Substitutions in a minibinder against a Plesiomonas N-acetyltransferase

The binder covered a broad surface of a Plesiomonas N-acetyltransferase, made up of several β-strands, the loops beside them and a neighboring helical patch. All effects on binding described here were inferred from computed structures of the complex, and neither structures nor outcomes were measured.

Target sequence: MIRAFTADDMNTVINLWLAASIDAHDFVEPDYWHSKIDTVRNDYLPVSSTWVYCEDDEVKGFYSLLENKLAALFVDPKHQQNGIGSELLQHAIAQQDDLHLTVYAQNFDAVRLYKKHGFTIQGEQVNMYTGHPEFIMTRA

Starting 81-residue binder: MVNLNSLSEDEAKKELRRLARELKKMPNATIDILLNGQEYVLERREIGDWVYIQLRNVSTGISFGLADFKKGDDLLYAEPI

Predicted complex (target, then binder):
């Protein structure tokens, strides 16, 4: 069900991340996400604690932690509305109950999911690279 | 005052990243910046164990997230994943 990420998952997770990022962030040009593939593969995933939701030998979502920062939580657009996001988030909270994150304010579904699981908005900023507003959210 | 008006967008981003690393070392400091004809303040905002380094436009009050770090750890730039 939920298991640790391994090197064999890399291509699948990158493709999932790309599809989910484009789907969730229609206010950002898709070419931006394509330009970040190498950064995610080479700089981010190797240093993070990443867990995948796997069902029927298919990875359907993942999350990544950097210490107590929930740096990524993505569900394959084809499998949304099935509670996978909630299961991944609950698994992350079980690892670290004092999580914090940033999330685009226009990603209404993600903000609602985080609020449902006890996160509150502690601040706001604009992402320097995309120019879009973000919430800084924490869980006590 | 650090003047970044003459830099390209990519050069300004690189210099802002360098300044963020300097500001990480100086917890009570701010850096005044001139960029694209506008005045900004590069500053720190602490939320629990995390520090967010933000570039605040003086005239609008809008803060742009540049980087963050957990106290004691290396700086993470605020590029999306």
């Amino acid at each position: 069900m939920i298991r640790a990420f391994t090197a064999d998952d890399m291509n699948t997770v990158i493709n999932l991340w790309l599809a989910a990022s484009i789907d969730a962030h229609d206010f950002v040009e898709p070419d931006y996400w394509h330009s970040k593939i190498d950064t995610v593969r080479n700089d981010y995933l190797p240093v993070s604690s990443t867990w995948v939701y796997c069902e029927d030998d298919e990875v359907k979502g993942f999350y990544s932690l950097l210490e107590n920062k929930l740096a990524a939580l993505f569900v394959d657009p084809k499998h949304q509305q099935n509670g996978i996001g909630s299961e991944l988030l609950q698994h992350a909270i079980a690892q670290q109950d004092d999580l914090h994150l940033t999330v685009y304010a226009q990603n209404f579904d993600a903000v609602r999911l985080y609020k449902k699981h006890g996160f509150t908005i502690q601040g706001e900023q604009v992402n320097m690279y995309t120019g879009h507003p973000e919430f800084i959210m924490t869980r006590a | 005052m650090v003047n970044l008006n003459s830099l390209s967008e990519d050069e300004a981003k690189k210099e802002l990243r360098r300044l963020a690393r300097e500001l990480k070392k100086m917890p009570n400091a701010t850096i005044d910046i001139l960029l694209n004809g506008q005045e900004y303040v590069l500053e720190r905002r602490e939320i629990g164990d995390w520090v967010y380094i933000q570039l605040r436009n003086v005239s609008t009050g809008i803060s742009f997230g540049l980087a963050d770090f957990k106290k004691g750890d290396d700086l993470l730039y605020a590029e999306p994943i």

In the starting model, the binder's fourth strand paired with the target backbone at Val126 and Met128. Its third strand lay against target His100 and Ile136, and its C-terminal tail reached the helical patch. Each candidate was made from the template, meaning the best design up to that point, and compared with it.

Candidate 1. The substitution p.Leu66Val shortened a side chain in the binder's fourth strand that had rested against target Met128. Predicted affinity rose, and this became the template. Valine only grazed Met128, while binder Lys13 gained contact with that methionine. A β-branched residue may have steadied the pairing strand, since valine favors extended backbones.

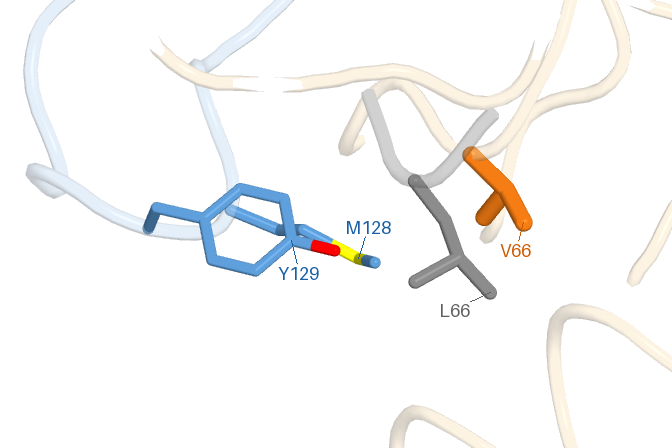
The p.Leu66Val site, with the old side chain in gray, the new one in orange, and target Met128 and Tyr129 in blue. These views use one predicted model apiece and draw its polar contacts as dashes; some don't hold up in repeat predictions, and the text doesn't count them.

Candidate 2. In the second strand, p.Ile47Arg replaced an isoleucine lying against target Gln122 and Ile136. Computed affinity stood below the template's. Arginine stayed on Gln122 and hydrogen-bonded to its backbone but left Ile136, and binder Tyr52 lost its bond to target His100. The new polar contact probably did not repay those losses.

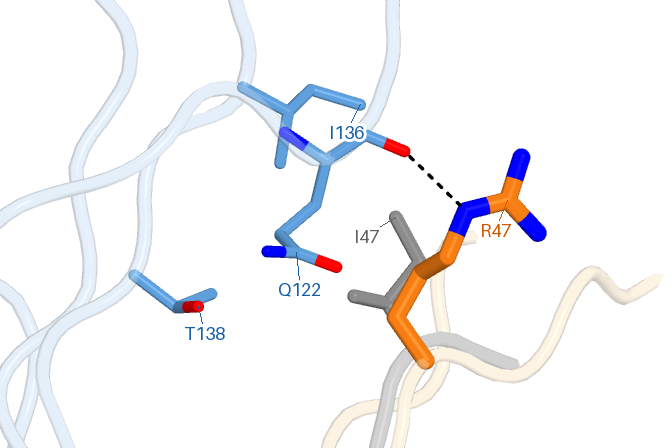
The p.Ile47Arg site with target Gln122, Ile136 and Thr138.

Candidate 3. With p.Asp68Gly, the fourth strand gave up an aspartate that touched target His100 and formed a salt bridge with target Lys69. The model indicated greatly impaired binding. Glycine made no consistent contact with the target. Losing the charge pair was a likely cause, and glycine's flexibility may also have loosened the strand.

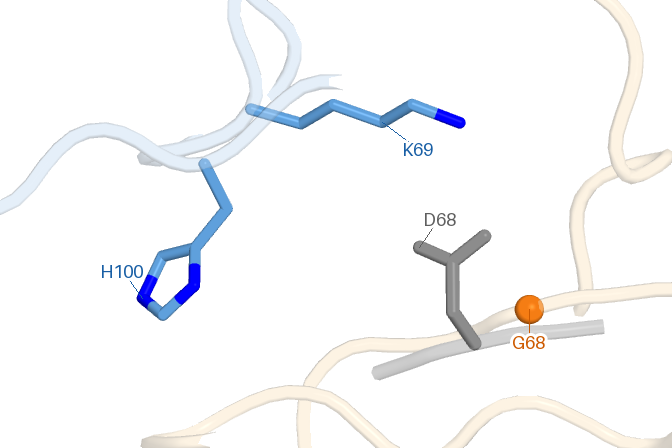
The p.Asp68Gly site with target Lys69 and His100.

Candidate 4. Two fourth-strand substitutions came together, p.Ile62Val and p.Asp68Phe. The isoleucine had leaned on target Val126, and the aspartate had engaged target Lys69 and His100. Predicted affinity fell sharply, and the binder could not be placed reliably. Phenylalanine cannot supply the salt bridge, which fitted the glycine result, but the two substitutions' effects could not be separated.

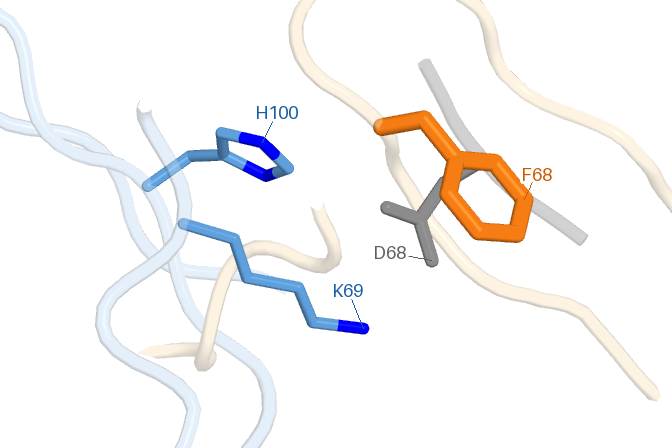
The p.Asp68Phe substitution, laid onto the earlier design's pose, with target Lys69 and His100.

Candidate 5. In the third strand, p.Tyr52Arg replaced a tyrosine that hydrogen-bonded to target His100 and lay against target Ile136. Expected affinity stood far below the template's. No dependable pose emerged from which to read new contacts. A flexible, charged side chain was presumably a poor substitute for a ring on this partly nonpolar surface.

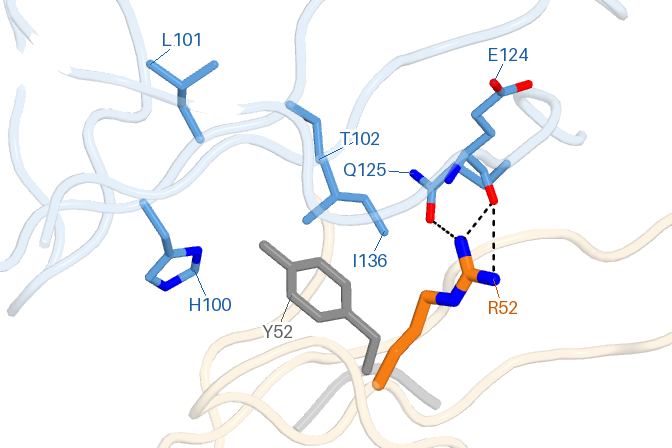
The p.Tyr52Arg site with target residues including His100, Thr102, Glu124 and Ile136.

Candidate 6. The substitution p.Tyr52Gln put a neutral amide in place of the same tyrosine spanning target His100 and Ile136. Modelled binding was impaired. Glutamine kept the Ile136 contact but lost the bond to His100, which bonded to binder Asp68 instead. Alongside the larger penalty for arginine, this suggested that the site preferred tyrosine's combination of an uncharged ring and a polar tip.

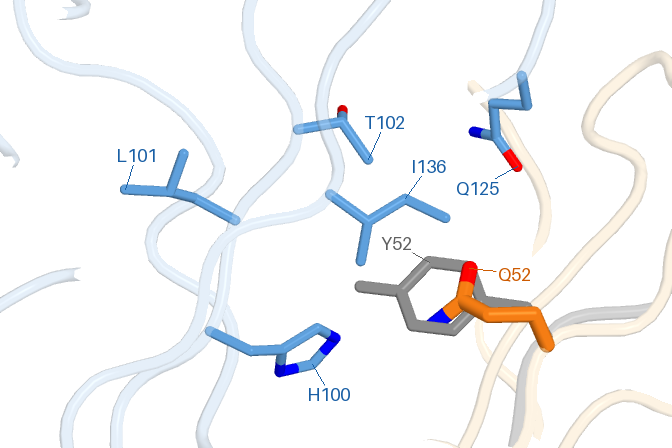
The p.Tyr52Gln site with target residues including His100, Thr102 and Ile136.

Candidate 7. In the tail, p.Glu79Lys reversed the charge of a residue that only brushed target Thr39 and Tyr129 in the template. Predicted affinity stayed about where it was, and the substitution was not kept. Lysine gained a hydrogen bond to target Thr102 and a salt bridge with target Glu134. Losses elsewhere, including the bridge from binder Lys70 to target Asp98, may have offset these gains.

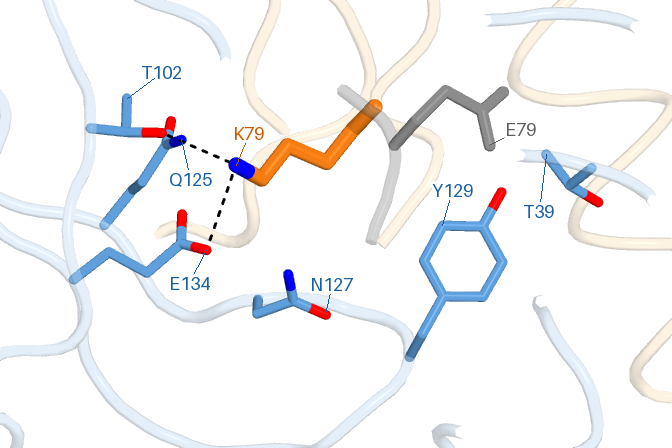
The p.Glu79Lys site with target residues including Thr39, Thr102, Tyr129 and Glu134.

Candidate 8. Here p.Tyr52Gln was combined with p.Phe64Leu. The tyrosine had contacted target His100 and Ile136, while the fourth-strand phenylalanine had covered target Val126 and Met128. Computed affinity was far below the template's, and the binder's placement was uncertain. Because p.Tyr52Gln alone had cost less, removing the second ring probably added to the damage, although leucine was never tested separately.

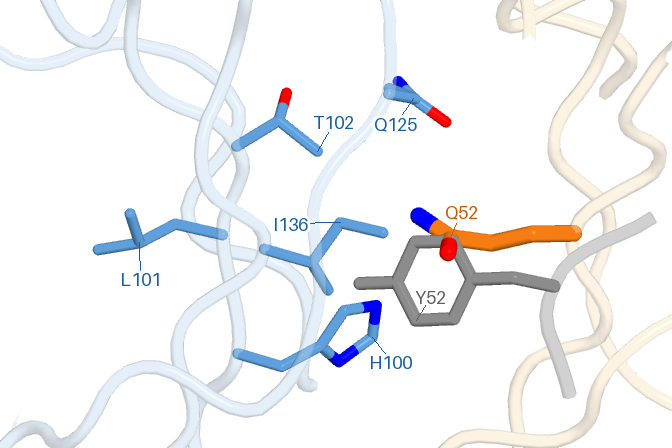
The p.Tyr52Gln site in the double substitution, with target residues including His100, Gln125 and Ile136.

Candidate 9. In the binder's first helix, p.Arg17Trp replaced an arginine that hydrogen-bonded to target Tyr129. The prediction was for weaker binding. Tryptophan found no lasting partner on the target, and the links from binder Tyr52 to target His100 and from binder Lys70 to target Asp98 disappeared. The bulky indole may have disturbed how the binder sat as a whole.

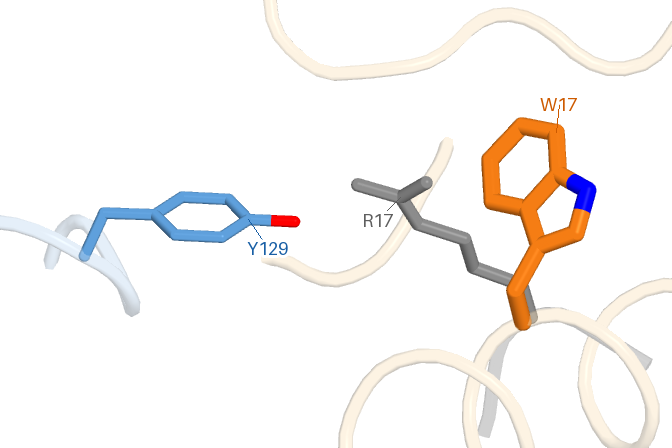
The p.Arg17Trp site with target Tyr129.

Candidate 10. The substitution p.Lys70Tyr removed a fourth-strand lysine that lay against target Asn68 and paired with target Asp98. Expected affinity hardly moved, so the template kept its lysine. Tyrosine only skimmed both residues, but binder Asp73 and Asp74 no longer sat close to target Glu67. Either the salt bridge was worth little or reduced repulsion made up for it.

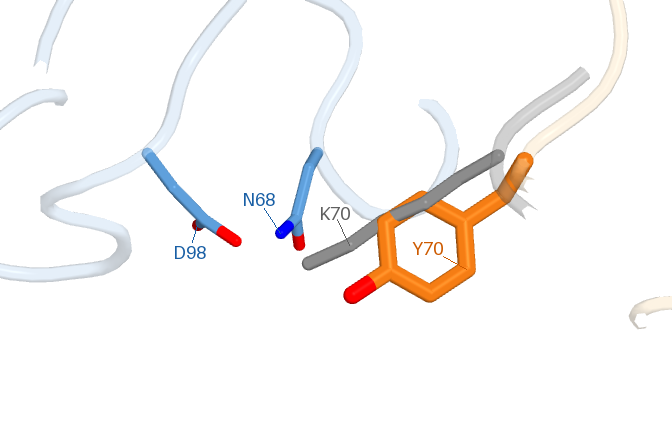
The p.Lys70Tyr site with target Asn68 and Asp98.

Candidate 11. In the tail, p.Ala78Ser added a hydroxyl to a residue that made a backbone hydrogen bond with target Tyr129. Predicted affinity stood above the template's, and the substitution was carried forward. Serine itself made only glancing contact with Tyr129. Elsewhere, binder Ile47 reached target His100 and binder Asp49 bonded to target Asn68, while other contacts were lost. These mixed changes did not clearly explain the gain.

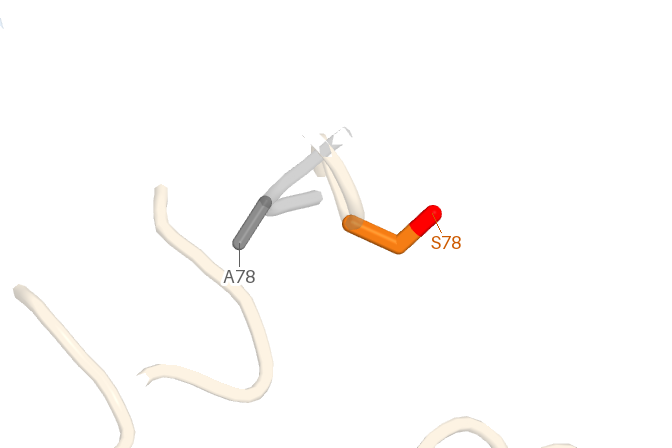
The p.Ala78Ser site, with no target residue near enough to be drawn.

Candidate 12. This candidate paired p.Phe64Tyr in the fourth strand with p.Pro80Asp in the tail. The phenylalanine had rested on target Val126, and the proline's backbone had bonded to target Lys36. Modelled binding was severely impaired. Tyrosine touched target Val126 and Met128, while aspartate hydrogen-bonded to target Tyr32, Tyr104 and Asn127 but lay near target Glu134. Enclosing one carboxylate near another could have outweighed those bonds, though neither substitution was tested alone.

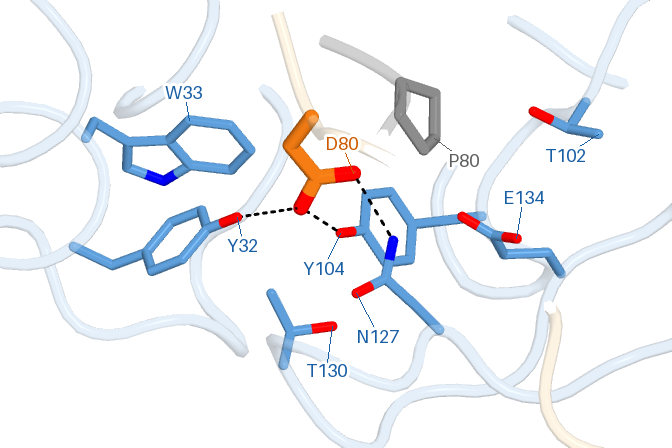
The p.Pro80Asp site with target residues including Tyr32, Trp33, Tyr104, Asn127 and Glu134.

Candidate 13. In a binder loop, p.Asp73Ser replaced an aspartate lying close to target Glu67. Computed affinity rose, and this candidate became the template. Serine hydrogen-bonded to Glu67, as did binder Tyr77, although binder Glu79 lost contacts with the helical patch. Exchanging a repulsive charge for a small hydrogen-bond donor was the likely benefit.

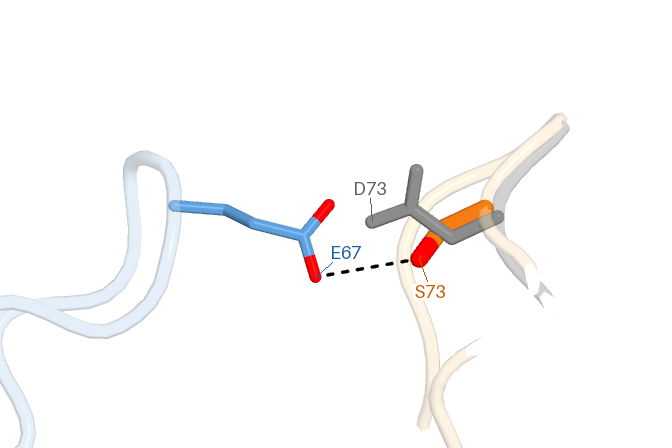
The p.Asp73Ser site with target Glu67.

Candidate 14. The substitution p.Pro80Arg changed the tail proline, which now only lightly touched target Tyr32, Tyr44, Asn127 and Tyr129. Predicted affinity was about level with the template's, and proline was retained. Arginine hydrogen-bonded to target Thr102 and formed a salt bridge with target Glu134, while binder Ser78 lost its backbone bond to Tyr129. As with lysine at binder position 79, the cost of ordering a flexible side chain may have absorbed the gain.

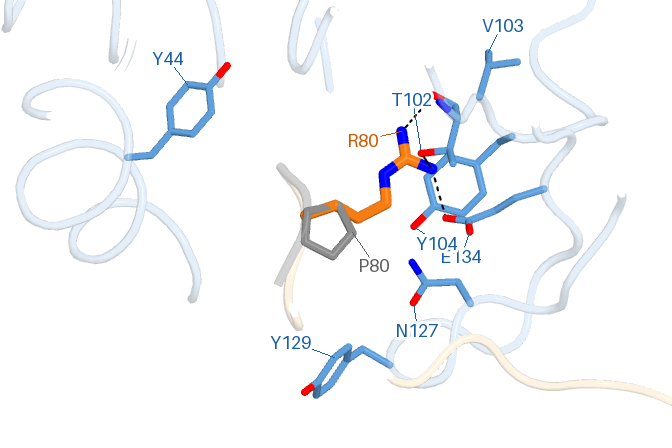
The p.Pro80Arg site with target residues including Tyr44, Thr102, Tyr129 and Glu134.

Candidate 15. In the second strand, p.Ile47Thr replaced the isoleucine then touching target His100, Gln122 and Ile136. The model showed essentially unaltered binding, and the template stayed as it was. Threonine kept His100 and Gln122 but let go of Ile136. That contact thus seemed dispensable, suggesting that arginine's earlier penalty owed more to its length or charge.

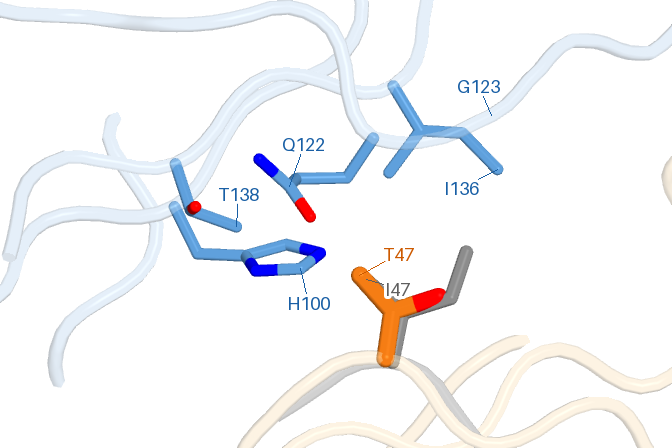
The p.Ile47Thr site with target residues including His100, Gln122 and Ile136.

Candidate 16. Here p.Arg17Val in the first helix accompanied p.Ser78Ala, which restored the tail's original alanine. Both outgoing residues had hydrogen-bonded to target Tyr129, the serine by a backbone bond. Predicted affinity rose, and both substitutions were kept. Valine and alanine only grazed Tyr129, with alanine also brushing target Tyr44. Binder Tyr77 settled against target Glu67, and binder Glu79 against target Lys36. A small reseating may have helped, but the contacts gave no clear reason, and neither substitution could be credited alone.

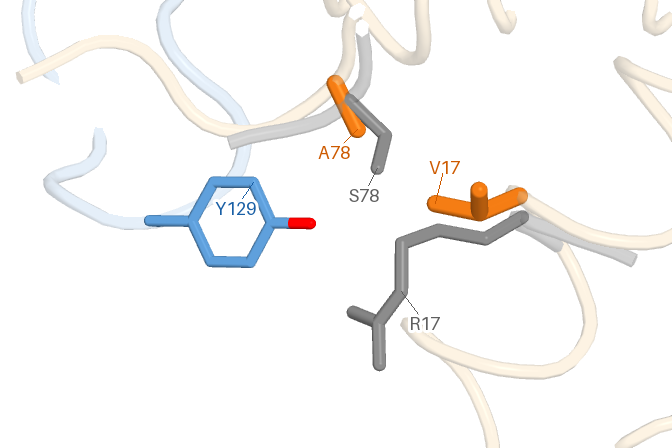
The p.Arg17Val and p.Ser78Ala sites with target Tyr129.

Candidate 16 was the best design overall, with a confidently modelled interface and far better predicted binding than the start. It carried p.Arg17Val, p.Leu66Val and p.Asp73Ser.

Final binder sequence: MVNLNSLSEDEAKKELVRLARELKKMPNATIDILLNGQEYVLERREIGDWVYIQLRNVSTGISFGVADFKKGSDLLYAEPI

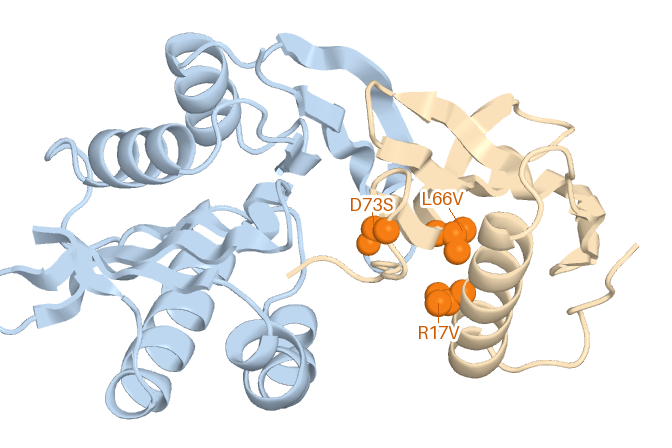
The whole final complex, with the target in pale blue, the binder in pale orange and the side chains that differ from the start as orange spheres.

The predictions favored a binder whose fourth strand paired with target Val126 through the backbone of Ser63 and Gly65, with Trp50 and Tyr52 lying over target His100. The clearest side-chain preferences on the binder were tyrosine at 52 and aspartate at 68, opposite target Lys69. Valine was preferred to leucine at 66, and a small neutral hydrogen-bond donor suited 73. Phenylalanine remained the safest choice at 64, although its replacements were tested only alongside other substitutions. Compact β-branched residues suited 47, and valine was accommodated at 17 together with alanine at 78.

In the tail, where binder Glu79 and Ile81 met the helical patch, new salt bridges from positions 79 or 80 to target Glu134 brought no predicted gain. The models argued against arginine at binder positions 47 or 52, tryptophan at 17, removing the aspartate at 68, and placing an acid beside target Glu67 or, less certainly, Glu134.